The target is an ArnR1-like winged helix-turn-helix domain-containing protein from Nitrosotenuis. Its site combines a hydrophobic patch, a rim of charged side chains and loops near the N-terminus.

Target sequence: MKIENKRQKSRTAARRIDTEVVKRIITILHDDGNEKKTKISLKAHLSYDKCLSYLEWLELMGLIRKENDDQDSELINLTEKGNELYLKYSEDRNSITIEDS

The starting design is a helical minibinder of 94 residues: SRRRRRERRERRQERDLRILYGVTYDQIRDLIREGEDLEGLIDFIRLAKEVTEIQARGMPPRLRRVADEFLRELDRLERLARRALREQRRRQNQ

Predicted starting complex, target first:
Amino acid sequence: MKIENKRQKSRTAARRIDTEVVKRIITILHDDGNEKKTKISLKAHLSYDKCLSYLEWLELMGLIRKENDDQDSELINLTEKGNELYLKYSEDRNSITIEDS
Amino acid sequence: SRRRRRERRERRQERDLRILYGVTYDQIRDLIREGEDLEGLIDFIRLAKEVTEIQARGMPPRLRRVADEFLRELDRLERLARRALREQRRRQNQ
């Protein structure tokens, strides 16, 4: 990844983090596979700008990757670490909390 | 009560954030061990610190403490990566 692109991402990355939004995005990508940004936004119930800011942050953290197809569409996919995050969130929910505490 | 629900939500967010930061920590540690692009990794760590600092300013105290801990861990990882880079360059210059 180019250094200049990472600096732009640091300026546009989400400044306020709601981990429930993170979980929704990670779950969408795990369940549905490669997705366009607009579909992620719709499925996660986020404005497009808010979705982009989360995706930029998640990419910076190494949890998603952007892939361009031949038609200039960016597809978003989980990295190996993104899949690991998904599994850890699922494990934590199932094994630790019966009540929402 | 609304207060009790907010506290439960914040505890869940804290746990979730610790898991996320932990996965990222492990990724960086593994990349240091691999050593393929330590200069790029150091830049990545610095940008992650910058973003995390900005995010921490907007966090409630419970979450801010988690972010501050992660920032200290990133400082340690940066030092490790820089040491690994020096060792790699020394071997290349033999």

Binder helix 1 lies across target W57, M61, L63 and L85, while helix 2 meets target L60 and the loop around A14. All structures and binding outcomes here are computed predictions, and none comes from an experiment. Mutations always refer to the binder, and each variant is compared with the baseline, the best design up to that point.

Q13→F, in helix 1, makes the design far less likely to bind, by the model. The glutamine only grazes target D18 and T19, and with phenylalanine the binder cannot be placed reliably. An aromatic ring may suit this polar edge poorly, though such light contact hardly explains so large a drop.

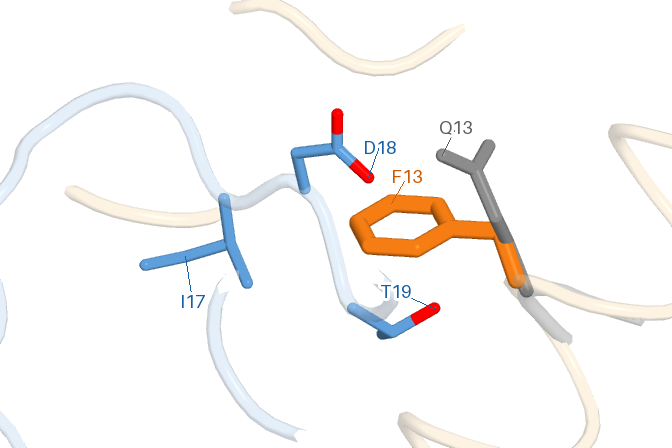
Q13→F overlaid on the earlier pose, with the old side chain gray, the new one orange and target I17, D18 and T19 blue. Dashes in these pictures mark polar contacts in a single prediction; some don't hold up in repeat predictions, and the text doesn't count them.

I54→M/F70→Y is predicted to be far more likely to bind and becomes the baseline. Position 54 in helix 2 still rests against target R15, and position 70 in helix 3 against target M61, while binder T24 loses its hydrogen bond to the M61 backbone. Flexible methionine may fit better along the arginine, but the contacts do not explain the gain, and neither mutation can be credited alone.

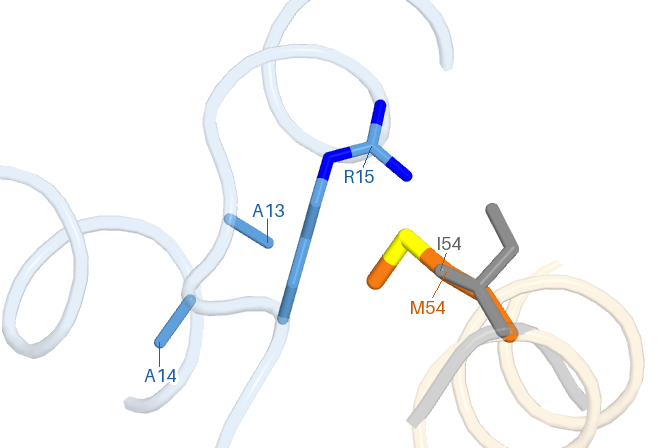
I54→M beside target A13, A14 and R15.

With E50→D in helix 2, the model finds binding less likely. Neither acid holds a steady contact with the target, but neighbouring binder V51 loses touch with target L60. Aspartate favors helices less than glutamate does, so the cost may come from a disturbance of helix 2.

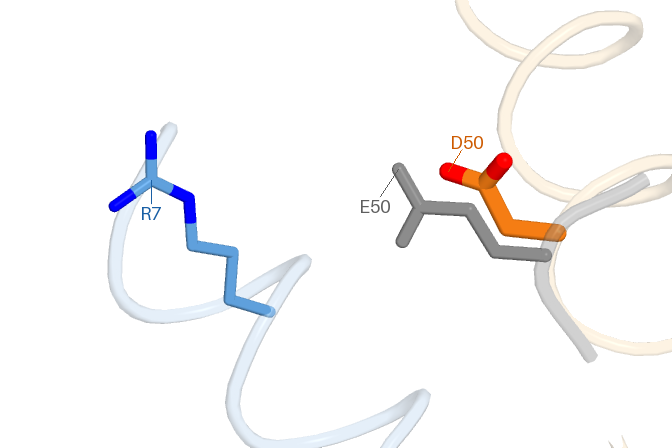
E50→D shown with target R7.

L20→M/V23→A/Q27→T/Q55→F lowers the modelled likelihood of binding sharply. In the baseline's helix 1, L20 sits among target W57, L63 and L85, V23 meets target K81, L85 and K88, and Q27 leans on target K81. In helix 2, Q55 hydrogen-bonds to the backbone of target A14. The variant has no dependable placement. Alanine offers less surface and phenylalanine cannot make that bond, but their effects are not separated here.

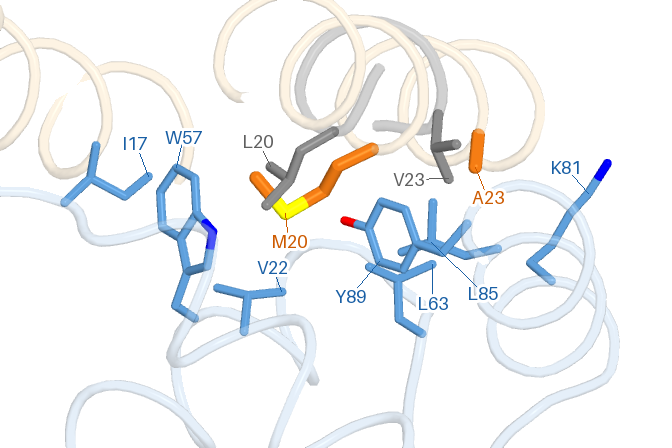
L20→M/V23→A among target W57, L63, K81 and L85.

V23→D on its own is far less likely to bind, according to the model. Valine covers target L85 and lies against K81 and K88, whereas the aspartate variant finds no settled position. Nearby lysines might seem to invite an acid, but this spot probably depends on nonpolar contact with their long stems and the leucine.

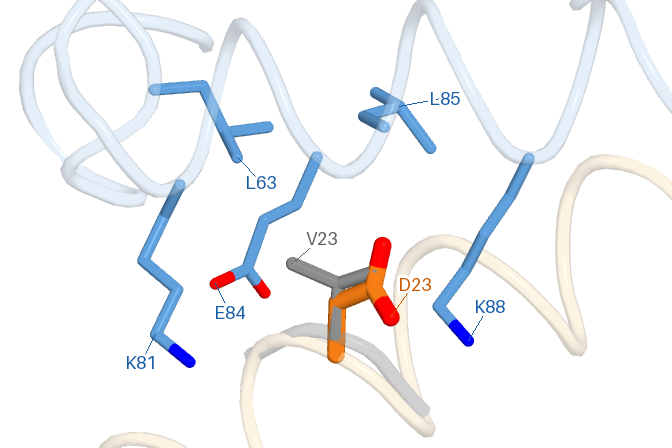
V23→D overlaid on the earlier pose, near target K81, E84, L85 and K88.

For Q13→R/M54→Y, predicted binding becomes much less likely. In this baseline Q13 hydrogen-bonds to target D18, while arginine merely brushes D18 and T19 despite its complementary charge. Tyrosine keeps the contact with target R15, and binder L20 gains one with target V22. The lost hydrogen bond or the bulkier ring could be responsible.

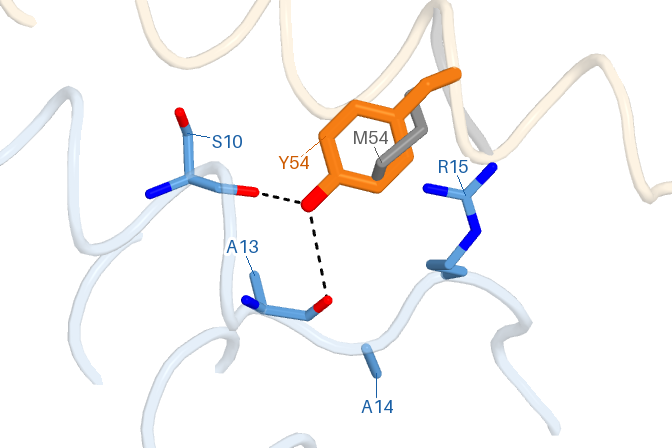
M54→Y beside target S10, A13, A14 and R15.

D26→P/D30→E, both in helix 1, is about as likely to bind as the baseline in the model, and is not kept. Both aspartates touch target K81 only lightly, and their replacements make no lasting contact. Binder V23 picks up target E84. Tolerance even of proline suggests that these positions contribute little to the interface.

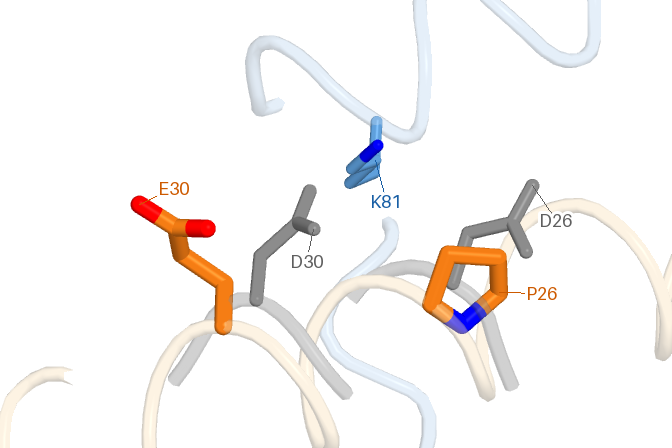
D26→P/D30→E near target K81.

The model rates I19→W/V23→F far less likely to bind. Binder I19 lies against target K88, Y89 and D92, one helical turn from binder V23. With both enlarged, no reliable complex emerges, possibly because two aromatic rings cannot fit where helix 1 closely follows the target helix.

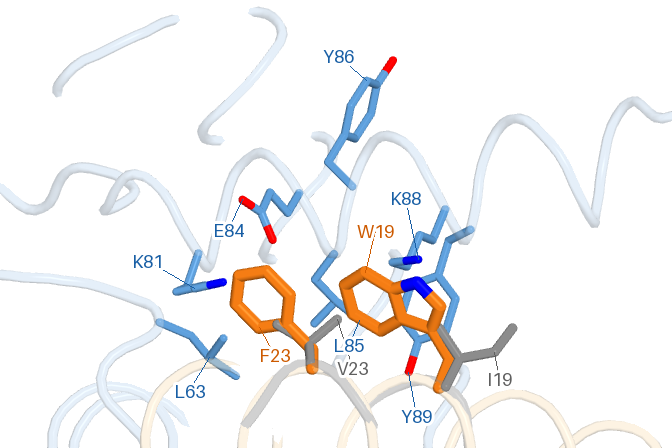
I19→W/V23→F overlaid on the earlier pose, facing target L85, K88 and Y89.

L17→H/Y70→L leaves the design much less likely to bind in the prediction. L17 in helix 1 just skims target T19, and Y70 rests on target M61. The variant's placement is uncertain. Losing the ring over M61 may matter, or either change may upset the binder's own packing.

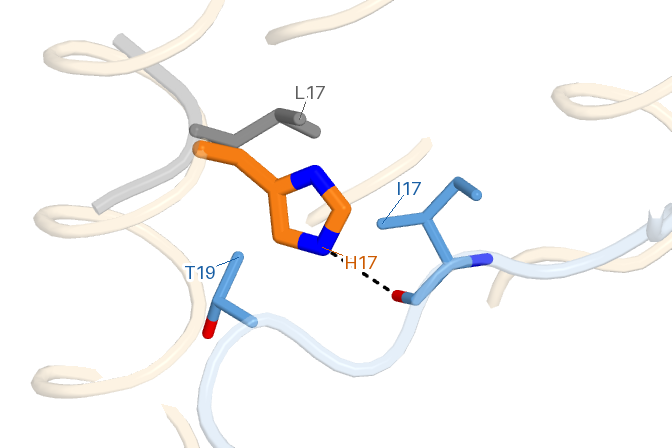
L17→H near target I17 and T19.

After Q55→E, binding is computed to be far less likely. Glutamine bonds to the backbone of target A14 and nestles against target R15, I17 and W57, while glutamate gives no convincing arrangement. The two are nearly the same shape, which points to chemistry: glutamate cannot donate a hydrogen bond to a backbone carbonyl, and it brings a charge into partly nonpolar surroundings.

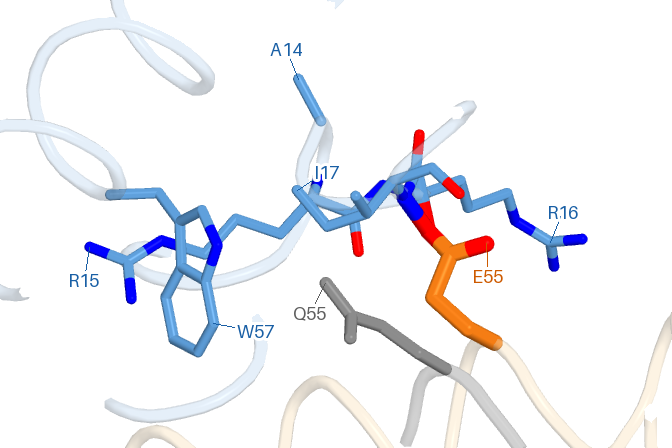
Q55→E with target A14, R15, I17 and W57.

L20→I is, by the model, far less likely to bind. Leucine reaches target W57, L63 and L85, and its isomer leaves the docking unresolved. Since size and hydrophobicity hardly change, shape is the probable cause: isoleucine branches next to the backbone and may fill this pocket poorly.

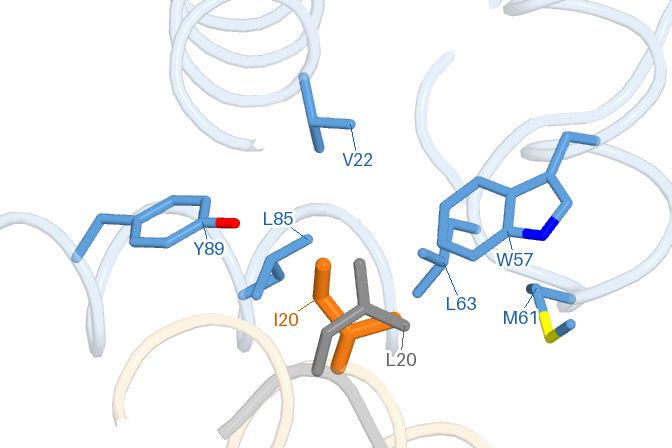
L20→I among target W57, M61, L63 and L85.

With L17→M/V23→L/D30→E/L41→F, the predicted chance of binding falls steeply. Of the original residues only V23 is well engaged. L17 and D30 graze target T19 and K81 respectively, and L41 in helix 2 has no steady partner. The model cannot position the variant with confidence. Crowding at position 23 is plausible, but the other mutations may contribute.

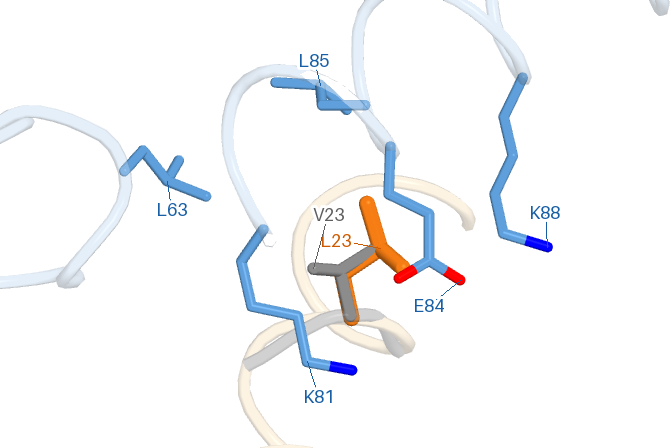
V23→L beside target L63, K81, L85 and K88.

A48→M, in helix 2, is more likely to bind by the model and is carried forward. Alanine makes no steady contact, whereas methionine reaches target M61, and binder F44 gains a contact with target K6. The longer, flexible side chain appears to cover hydrophobic surface that alanine cannot reach.

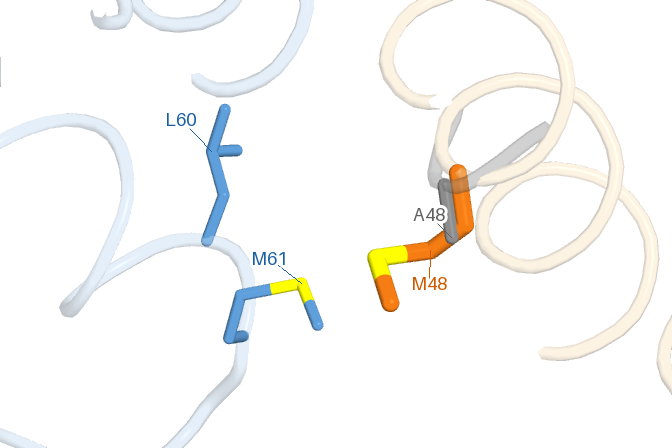
A48→M next to target L60 and M61.

R8→F/R15→V/L20→H/L47→I comes out of the model far less likely to bind. In the baseline's helix 1, R8 has no stable partner, R15 forms a salt bridge with target D92, and L20 fills the hydrophobic pocket. L47 in helix 2 lies along target K6, R7 and S10. The variant yields no trustworthy complex. A polar histidine in the pocket and the missing salt bridge are both reasonable suspects.

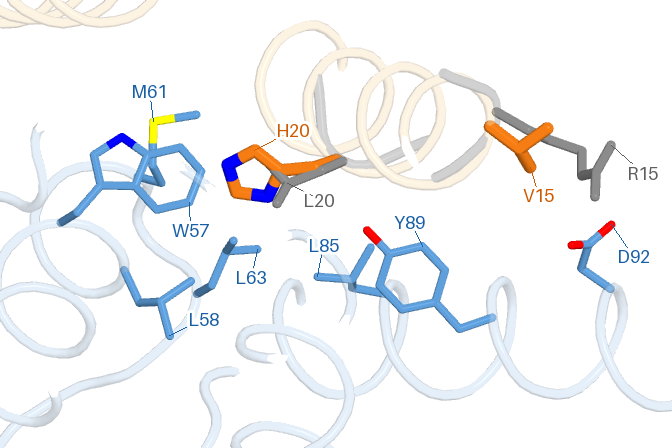
R15→V/L20→H overlaid on the earlier pose, with target W57, L63, L85 and D92.

D16→P/L20→F/L47→T/Q55→Y makes predicted binding much less likely. D16 in helix 1 hydrogen-bonds to target T19 and Y89 and forms a salt bridge with target K23. No clear binding mode survives the mutations. Proline would break that network and could bend the helix, rings at 20 and 55 may overcrowd target W57, and threonine at 47 has less reach. Their shares of the loss are unknown.

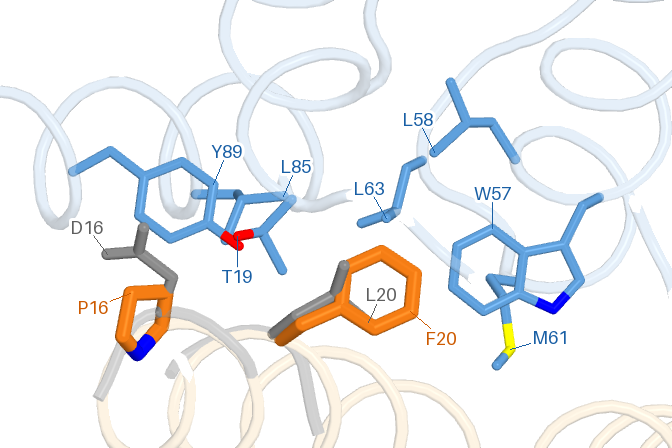
D16→P/L20→F near target T19, W57, L63 and Y89.

T24→S/Q27→E/F44→L/L47→R raises the modelled likelihood of binding and becomes the baseline. In helix 1, S24 keeps only a faint contact with target M61, where threonine met both M61 and L63. E27 trades a hydrogen bond to the target G62 backbone for a salt bridge with target R7. In helix 2, position 44 moves from target K6 to I3 and R7, and R47 bonds to the target S10 backbone while lying against L60.

Elsewhere, binder E36 and G40 gain hydrogen bonds to target M1 and Q8, and binder L41 meets target I3. Binder D43 loses target I3, and binder V51 loses target S10. A better fit to the target's N-terminal segment may explain the gain, which belongs to the mutations as a set.

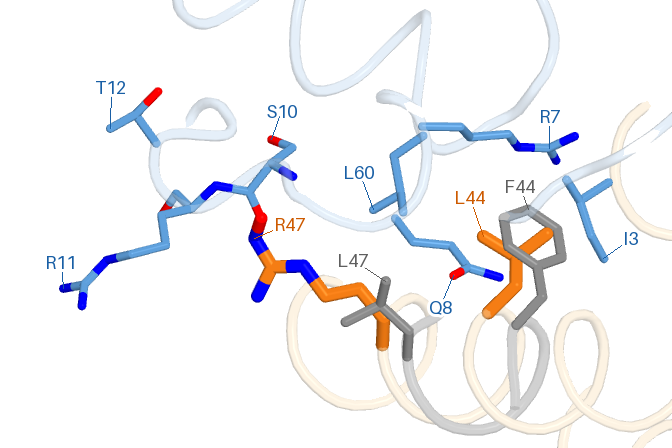
F44→L/L47→R with target I3, R7, S10 and L60.

The best design overall carries T24→S/Q27→E/F44→L/L47→R/A48→M/I54→M/F70→Y. It has a confidently predicted interface and, by the model, is far more likely to bind than the start.

Final sequence: SRRRRRERRERRQERDLRILYGVSYDEIRDLIREGEDLEGLIDLIRRMKEVTEMQARGMPPRLRRVADEYLRELDRLERLARRALREQRRRQNQ

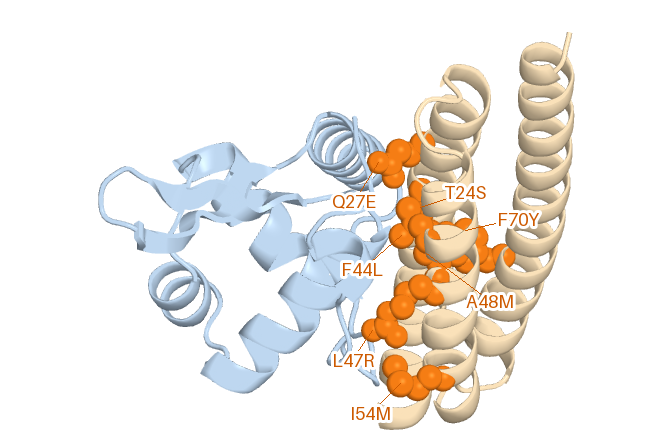
The final complex, with the target pale blue, the binder pale orange and the side chains that differ from the start as orange spheres.

The predictions favor a binder with leucine at 20 in the pocket of target W57, L63 and L85, a compact nonpolar valine at 23, and a neutral hydrogen-bond donor, glutamine, at 55. Around these, the best design keeps I19 against target Y89, and Q13, R15 and D16 paired with target D18, D92 and K23. Methionine at 48 extends the cover over target L60 and M61. Binder M54 and Y70 are favored as a pair, and S24, E27, L44 and R47 as a group that engages the target's N-terminal segment.

The predictions argue against acids at 23 or 55, isoleucine at 20, phenylalanine at 13 and aspartate at 50. Larger side chains at 19, 20, 23 and 55 also look unfavorable, although they appear only alongside other mutations.